Mutating a minibinder against a YpoC-like protein

We start with a helical minibinder of 72 residues, its second helix lying against a mostly helical patch of a YpoC-like domain-containing protein from Paraliobacillus. Its first helix and the connecting loop add further contacts.

Target: MLIDKGKEWIENWKANHQAIADLFQQRRYPEAKEPVQYYTKQLVLVLGWLNDTELIVDNTLSEKITQLTYAPFNSQERIPFILQQPEQYYCYIQLNELYKETEKIYAKVAILKQKTRSQQ

Starting design: MLSKEERIEAAQKIQAKVLIIPSESVKSEKAKELYSKLWRAMRKFNKNGGSEEDLEVAKQPQKEFRKALSEQ

Predicted structure:
Amino acid sequence: MLIDKGKEWIENWKANHQAIADLFQQRRYPEAKEPVQYYTKQLVLVLGWLNDTELIVDNTLSEKITQLTYAPFNSQERIPFILQQPEQYYCYIQLNELYKETEKIYAKVAILKQKTRSQQ
Amino acid sequence: MLSKEERIEAAQKIQAKVLIIPSESVKSEKAKELYSKLWRAMRKFNKNGGSEEDLEVAKQPQKEFRKALSEQ
């Protein structure tokens, strides 16, 4: 199911994000750009699945995130900003916070969707 | 008057001081409004290539945000 796939992608972030932090610690900023972009685009898809929709990164992303029922606080500004400056350490910090916040929301929503399906 | 390079440096200082603040620590409605406004201003600054006008727009809510945050 797509909701289970989102949980898997969050776990993949948790398993791999330290490698990005290590790049920043070594001041290898250009190398951090691609993985930050990759995981940010993945988070956008996860947020879409959390809300039973398909989100893509385009110039309307902020407006679309604003309309989501389930999303981290201020993510409509935080996510597009990270995509503007993926080589900045504080964007990595914010991305990690967004994944932690999304995990908490995801766990609650996944339980609700399981209960809805089992009541059929 | 600031050069483009100086404007980018000034914006990076705002970003490092404000945008690194954990979102979970922003609790009051006033602080939340100002926090979101700062993120939006910096995103516009980046989108428009670092104009002096966009930089000035970002400076005003920075001071108000710090005050609102300290009052929580």

Binder residues Q15, L19, W39, M42 and R43 gather around the target's F81, while K32 and Y35 meet a second target ring, F73. The binder's R40 and R43 form salt bridges with target E77. Nothing here is measured: the structures are predicted, and each outcome comes from comparing computed interfaces. Every mutant is made from the best design so far, which we call the parent.

1. We begin with S23A+R43Q. In the loop, S23 hydrogen-bonds to target R78 and E101. R43, besides its salt bridge, bonds to target S62 and lies across P80, F81 and Q84. The mutant ranks much lower. Alanine cannot make serine's bonds, and glutamine keeps only the F81 contact, so either loss could be responsible.

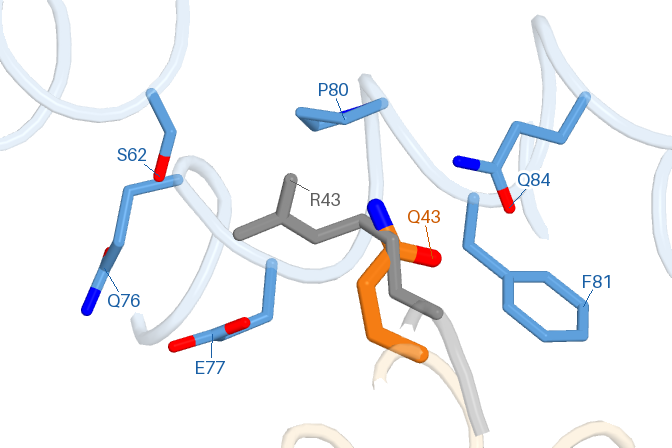
R43Q beside target E77, P80, F81 and Q84, with the old side chain gray, the new one orange and target residues blue. Throughout, dashed lines are the polar contacts of just the one model drawn; the description keeps to bonds found in a majority of the models.

2. R43D+N46E changes the same arginine along with N46, which hydrogen-bonds to target Q84 and Q85. Computed binding drops sharply. The binder cannot be placed reliably, so we have no contacts to read. Plausibly, a short aspartate covers too little surface and is repelled by target E77, though N46E may contribute.

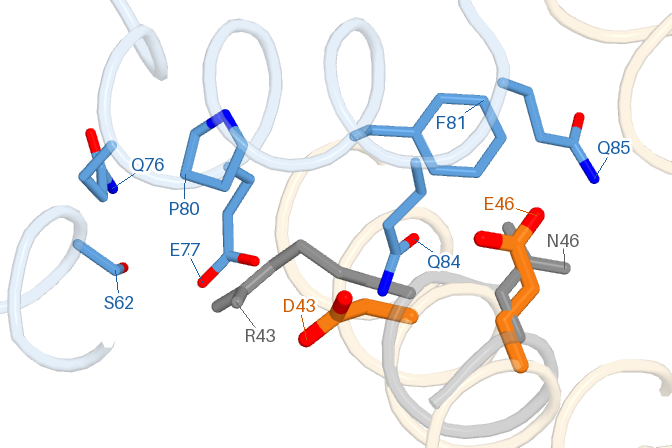
R43D+N46E laid onto the parent's pose, near target E77, F81, Q84 and Q85.

3. In Q12R+S36R, the glutamine has no lasting contact and the serine hydrogen-bonds to target N74. This mutant ranks higher and becomes the parent. R36 rests against target F73 and N74, while R12 only grazes target Q88. Arginine's longer reach at 36 is a plausible benefit, but the two mutations are not tested apart.

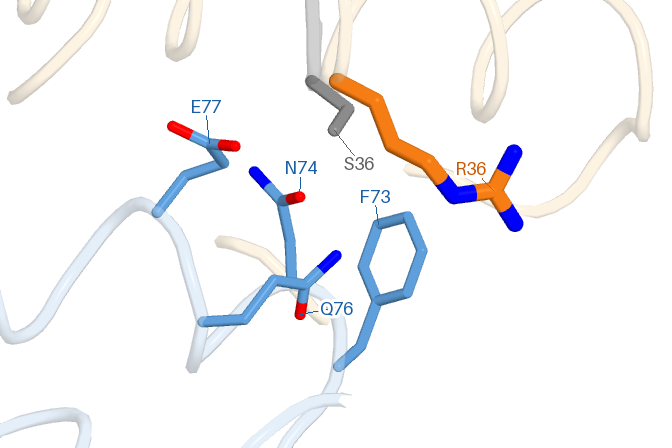
S36R with target F73, N74, Q76 and E77.

4. E24D+R40Q alters two salt-bridging residues: E24 pairs with target K104, and R40 with target E77. Computed binding goes down. The shorter D24 loses steady contact, and Q40 holds E77 with a hydrogen bond in place of the charge pair. Losing either bridge may explain the decline.

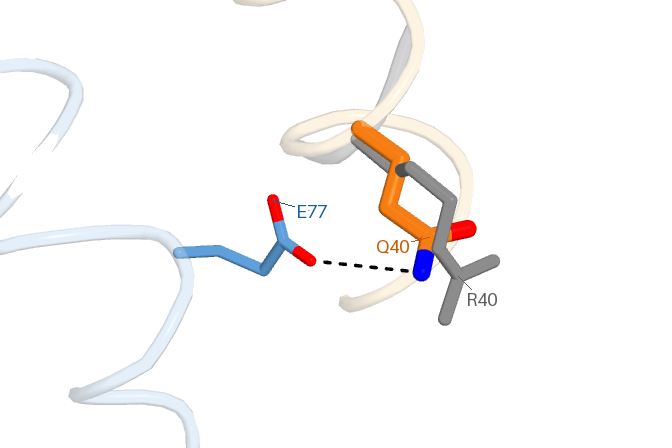
R40Q beside target E77.

5. Next is Q15G+K32R, where Q15 leans on target F81 and K32 on target F73. The pair is predicted to be advantageous, and we carry it forward. G15 merely brushes target Y90, and R32 stays on F73. Nearby, binder I20 gains target I93, and the backbone of binder I21 bonds to target Q94. Removing a side chain may let this stretch settle differently, although K32R could share the credit.

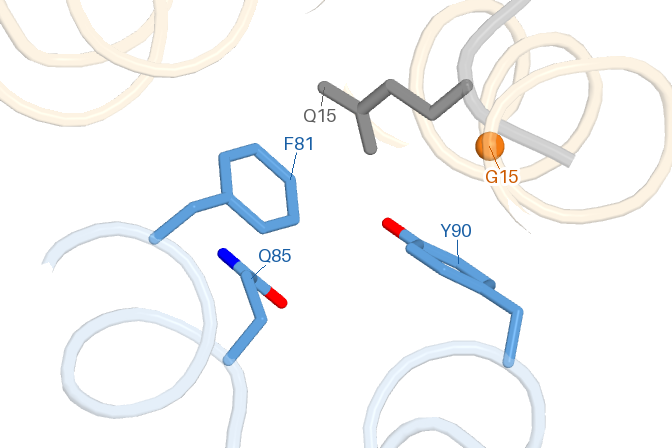
Q15G among target F81, Q85 and Y90.

6. I20L+Y35M replaces an isoleucine nestled against target Y89, Y90 and I93, and a tyrosine that touches target F73 and hydrogen-bonds to Q94. The mutant falls far below the parent in rank. L20 loses Y89, M35 keeps only F73, and binder I21 loses its backbone bond. The loss of both bonds to Q94 is a possible cause.

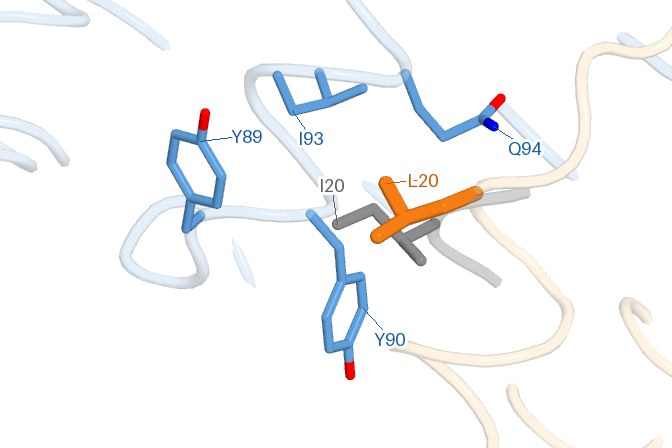
I20L with target Y89, Y90, I93 and Q94.

7. I20L+N46K combines that same mutation at 20 with replacement of the asparagine bonded to target Q84 and Q85. It is predicted to be strongly damaging. K46 touches Q85 without either hydrogen bond, and binder R43 loses its backbone bond with Q84. A short amide probably suits these glutamines better than a long, charged chain.

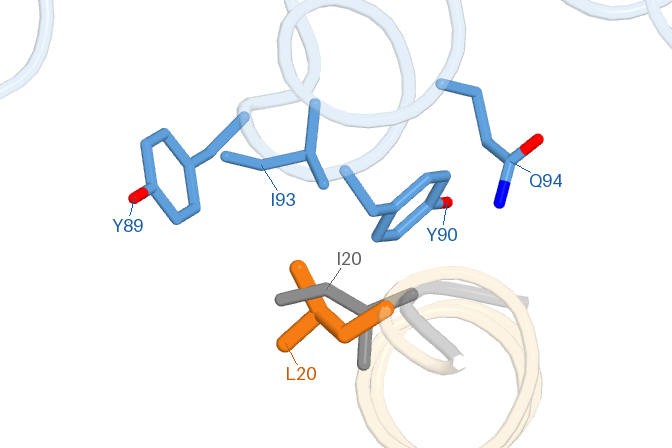
I20L facing target Y89, Y90 and I93.

8. In I8K+W39L, I8 has no regular partner, whereas W39 spans target R78, F81 and Q94. Computed binding goes down steeply. K8 finds no partner either, and L39 reaches only F81. Leucine probably cannot fill the space of the broad indole ring, though K8 might also disturb the binder's own fold.

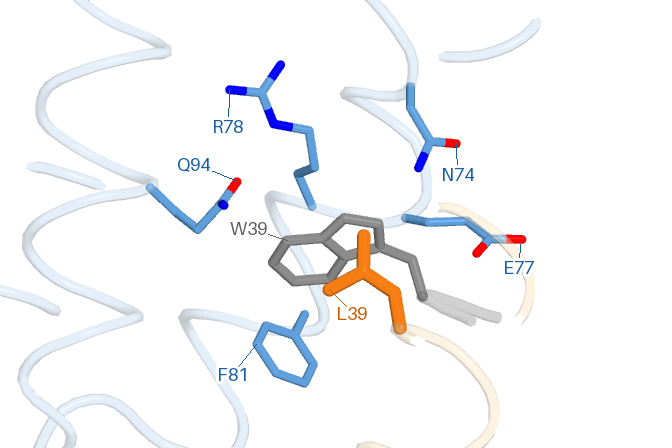
W39L amid target E77, R78, F81 and Q94.

9. Now consider A16N+I20L. A16 just skims target Y90, and I20 contacts target Y89, Y90 and I93. Computed binding goes up, giving us a new parent. N16 still only skims Y90, and L20 keeps Y90 alone. In the binder's loop, S23 gains target F73 but loses its bond to target E101, and E24 no longer sits near that like-charged glutamate. Less repulsion may help, but the contacts offer no clear explanation. Leucine is evidently acceptable at 20 in this company, which shifts suspicion toward its earlier partners, Y35M and N46K.

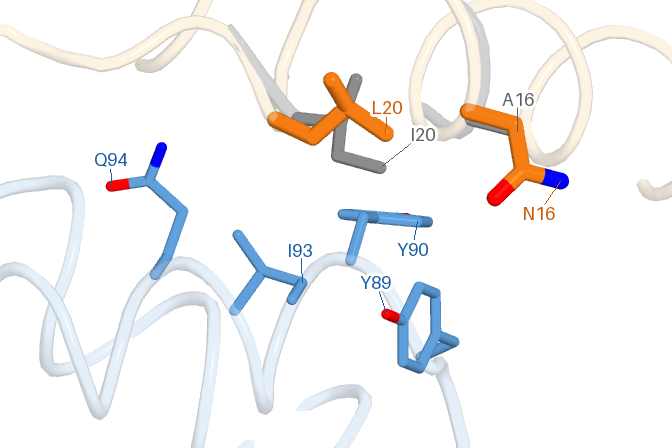
A16N+I20L near target Y89, Y90, I93 and Q94.

10. E33K+Y35M changes a glutamate with no steady contact and a tyrosine now only lightly touching target F73, N74 and Q94. The mutant ranks far lower. K33 stays off the target and M35 lies against F73, so the contacts do not explain the drop. Y35M is, however, common to two large declines.

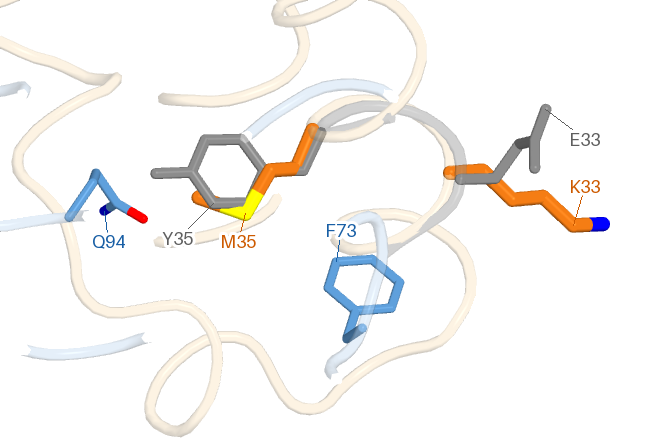
E33K+Y35M with target F73 and Q94.

11. Y35M+N46K replaces that lightly engaged tyrosine together with the asparagine bonded to target Q84 and Q85. The predicted damage is large. M35 meets target F73, and K46 touches both glutamines but bonds to neither. Binder R43 also loses its bonds to target S62 and Q84, suggesting that the surrounding polar network loosens.

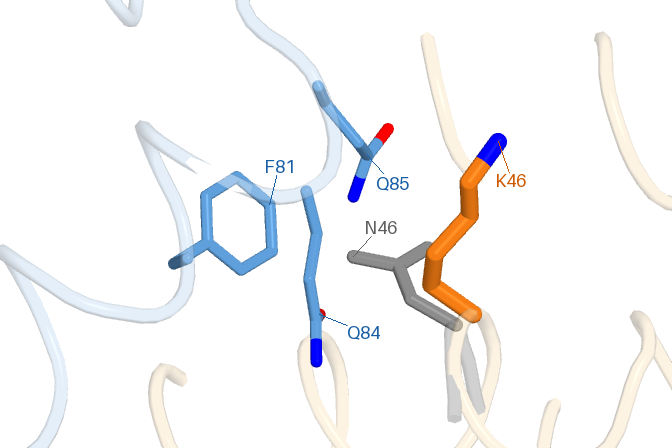
N46K beside target F81, Q84 and Q85.

12. R7Q+K17R involves two first-helix residues, neither in sustained contact with the target. Computed binding falls a long way. The new side chains make no steady contact either, and binder S23 even regains its bond to target E101. The interface contacts leave this result unexplained.

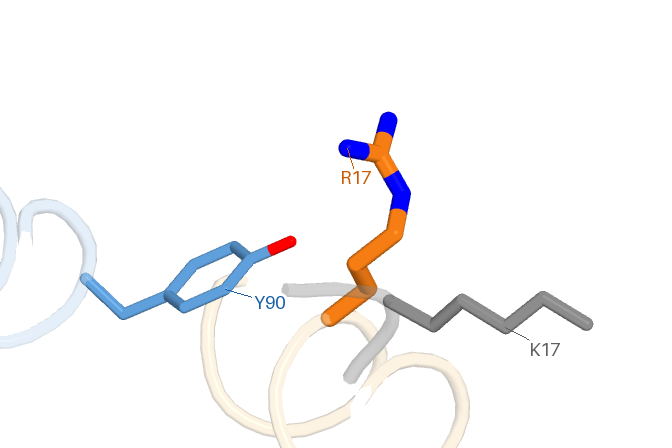
K17R and target Y90.

13. W39L+N46K removes the ring spanning target R78, F81 and Q94, and the amide bonded to target Q84 and Q85. The mutant ranks lower. L39 contacts target E77, R78 and F81 but misses Q94, while K46 finds a salt bridge with target E87. That new charge pair apparently does not make up for what is lost.

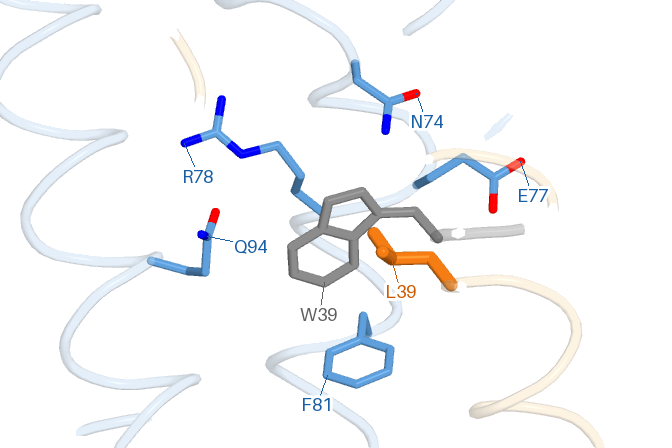
W39L with target E77, R78, F81 and Q94.

14. V18A+W39L changes the same tryptophan, this time with a valine that has no stable target contact. The combination is predicted to be damaging. L39 again misses target Q94, and binder I21 loses its backbone bond to that residue, as in every W39L mutant. The tryptophan may therefore help hold the loop in position.

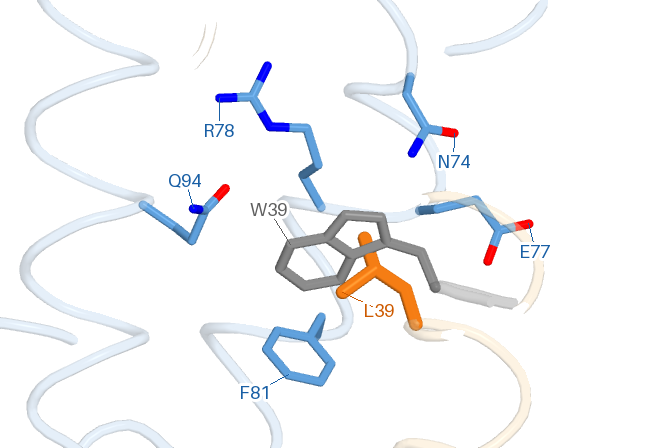
W39L near target N74, R78, F81 and Q94.

15. R32K+Q62M restores lysine where arginine rests on target F73, and replaces a third-helix glutamine with no target partner. This ranks much lower. K32 still meets F73 and M62 makes no steady contact, but binder I21 and R43 lose their bonds to target Q94 and S62, respectively. Arginine's flat guanidinium group may suit the ring better, or M62 may act indirectly.

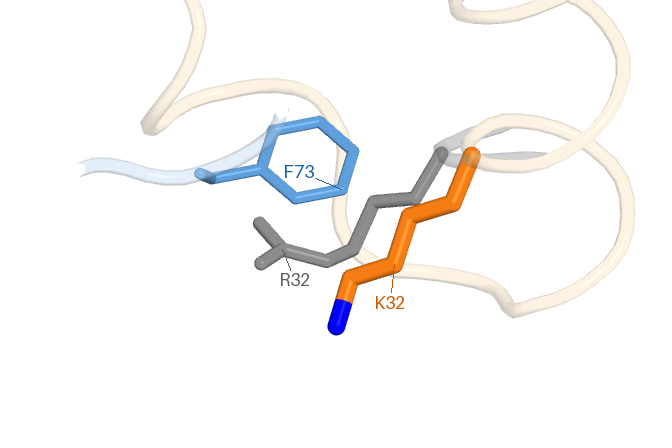
R32K against target F73.

16. In S23Y+R43Y, the serine touches target F73 and bonds to R78, while the arginine engages target S62, E77, P80, F81 and Q84. The pair is predicted to be tolerated, ranking about level, and the parent stays. Y23 contacts F73 and R78 and bonds to target N74. Y43 gives up the salt bridge and the S62 bond but still covers P80, F81 and Q84. Coverage may thus matter more than charge at 43, unless gains at 23 mask a loss.

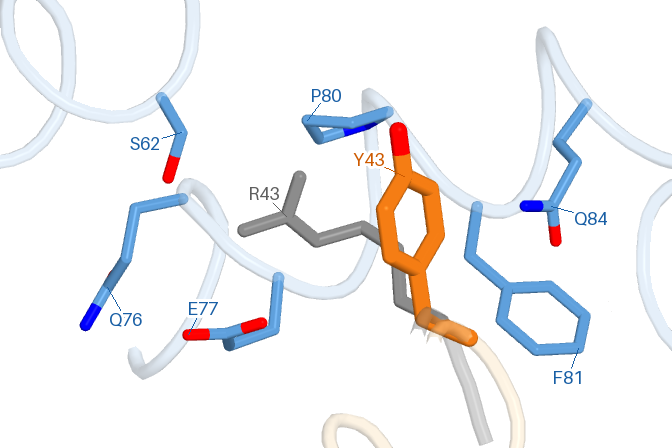
R43Y with target S62, E77, P80, F81 and Q84.

The best design is mutant 9, which carries Q12R+Q15G+A16N+I20L+K32R+S36R. It ranks far higher than the start, and its interface is predicted with confidence.

Final design: MLSKEERIEAARKIGNKVLLIPSESVKSEKARELYRKLWRAMRKFNKNGGSEEDLEVAKQPQKEFRKALSEQ

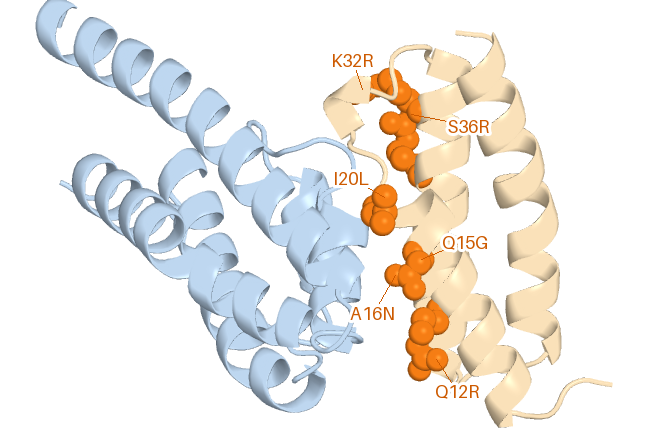
The final complex, with the target pale blue, the binder pale orange and side chains that differ from the start as orange spheres.

So what does this target want? Because the mutations come in pairs, our conclusions about single positions are inferences. The predictions favor broad coverage of target F81 by binder L19, W39, M42 and a large residue at 43, either arginine or, at least alongside Y23, tyrosine. They favor long, flat-ended side chains near target F73, namely R32, Y35 and R36, and accommodate glycine at 15 and a branched hydrophobic residue at 20 near target Y90.

Around that core, they favor specific polar partners: binder N46 for target Q84 and Q85, binder R40 for target E77, and the backbone of binder I21 for target Q94. They argue against leucine at 39, methionine at 35, glutamine or aspartate at 43, and charged residues at 46. Nor do they support changing positions freely outside the interface, where mutations can also lower computed binding sharply.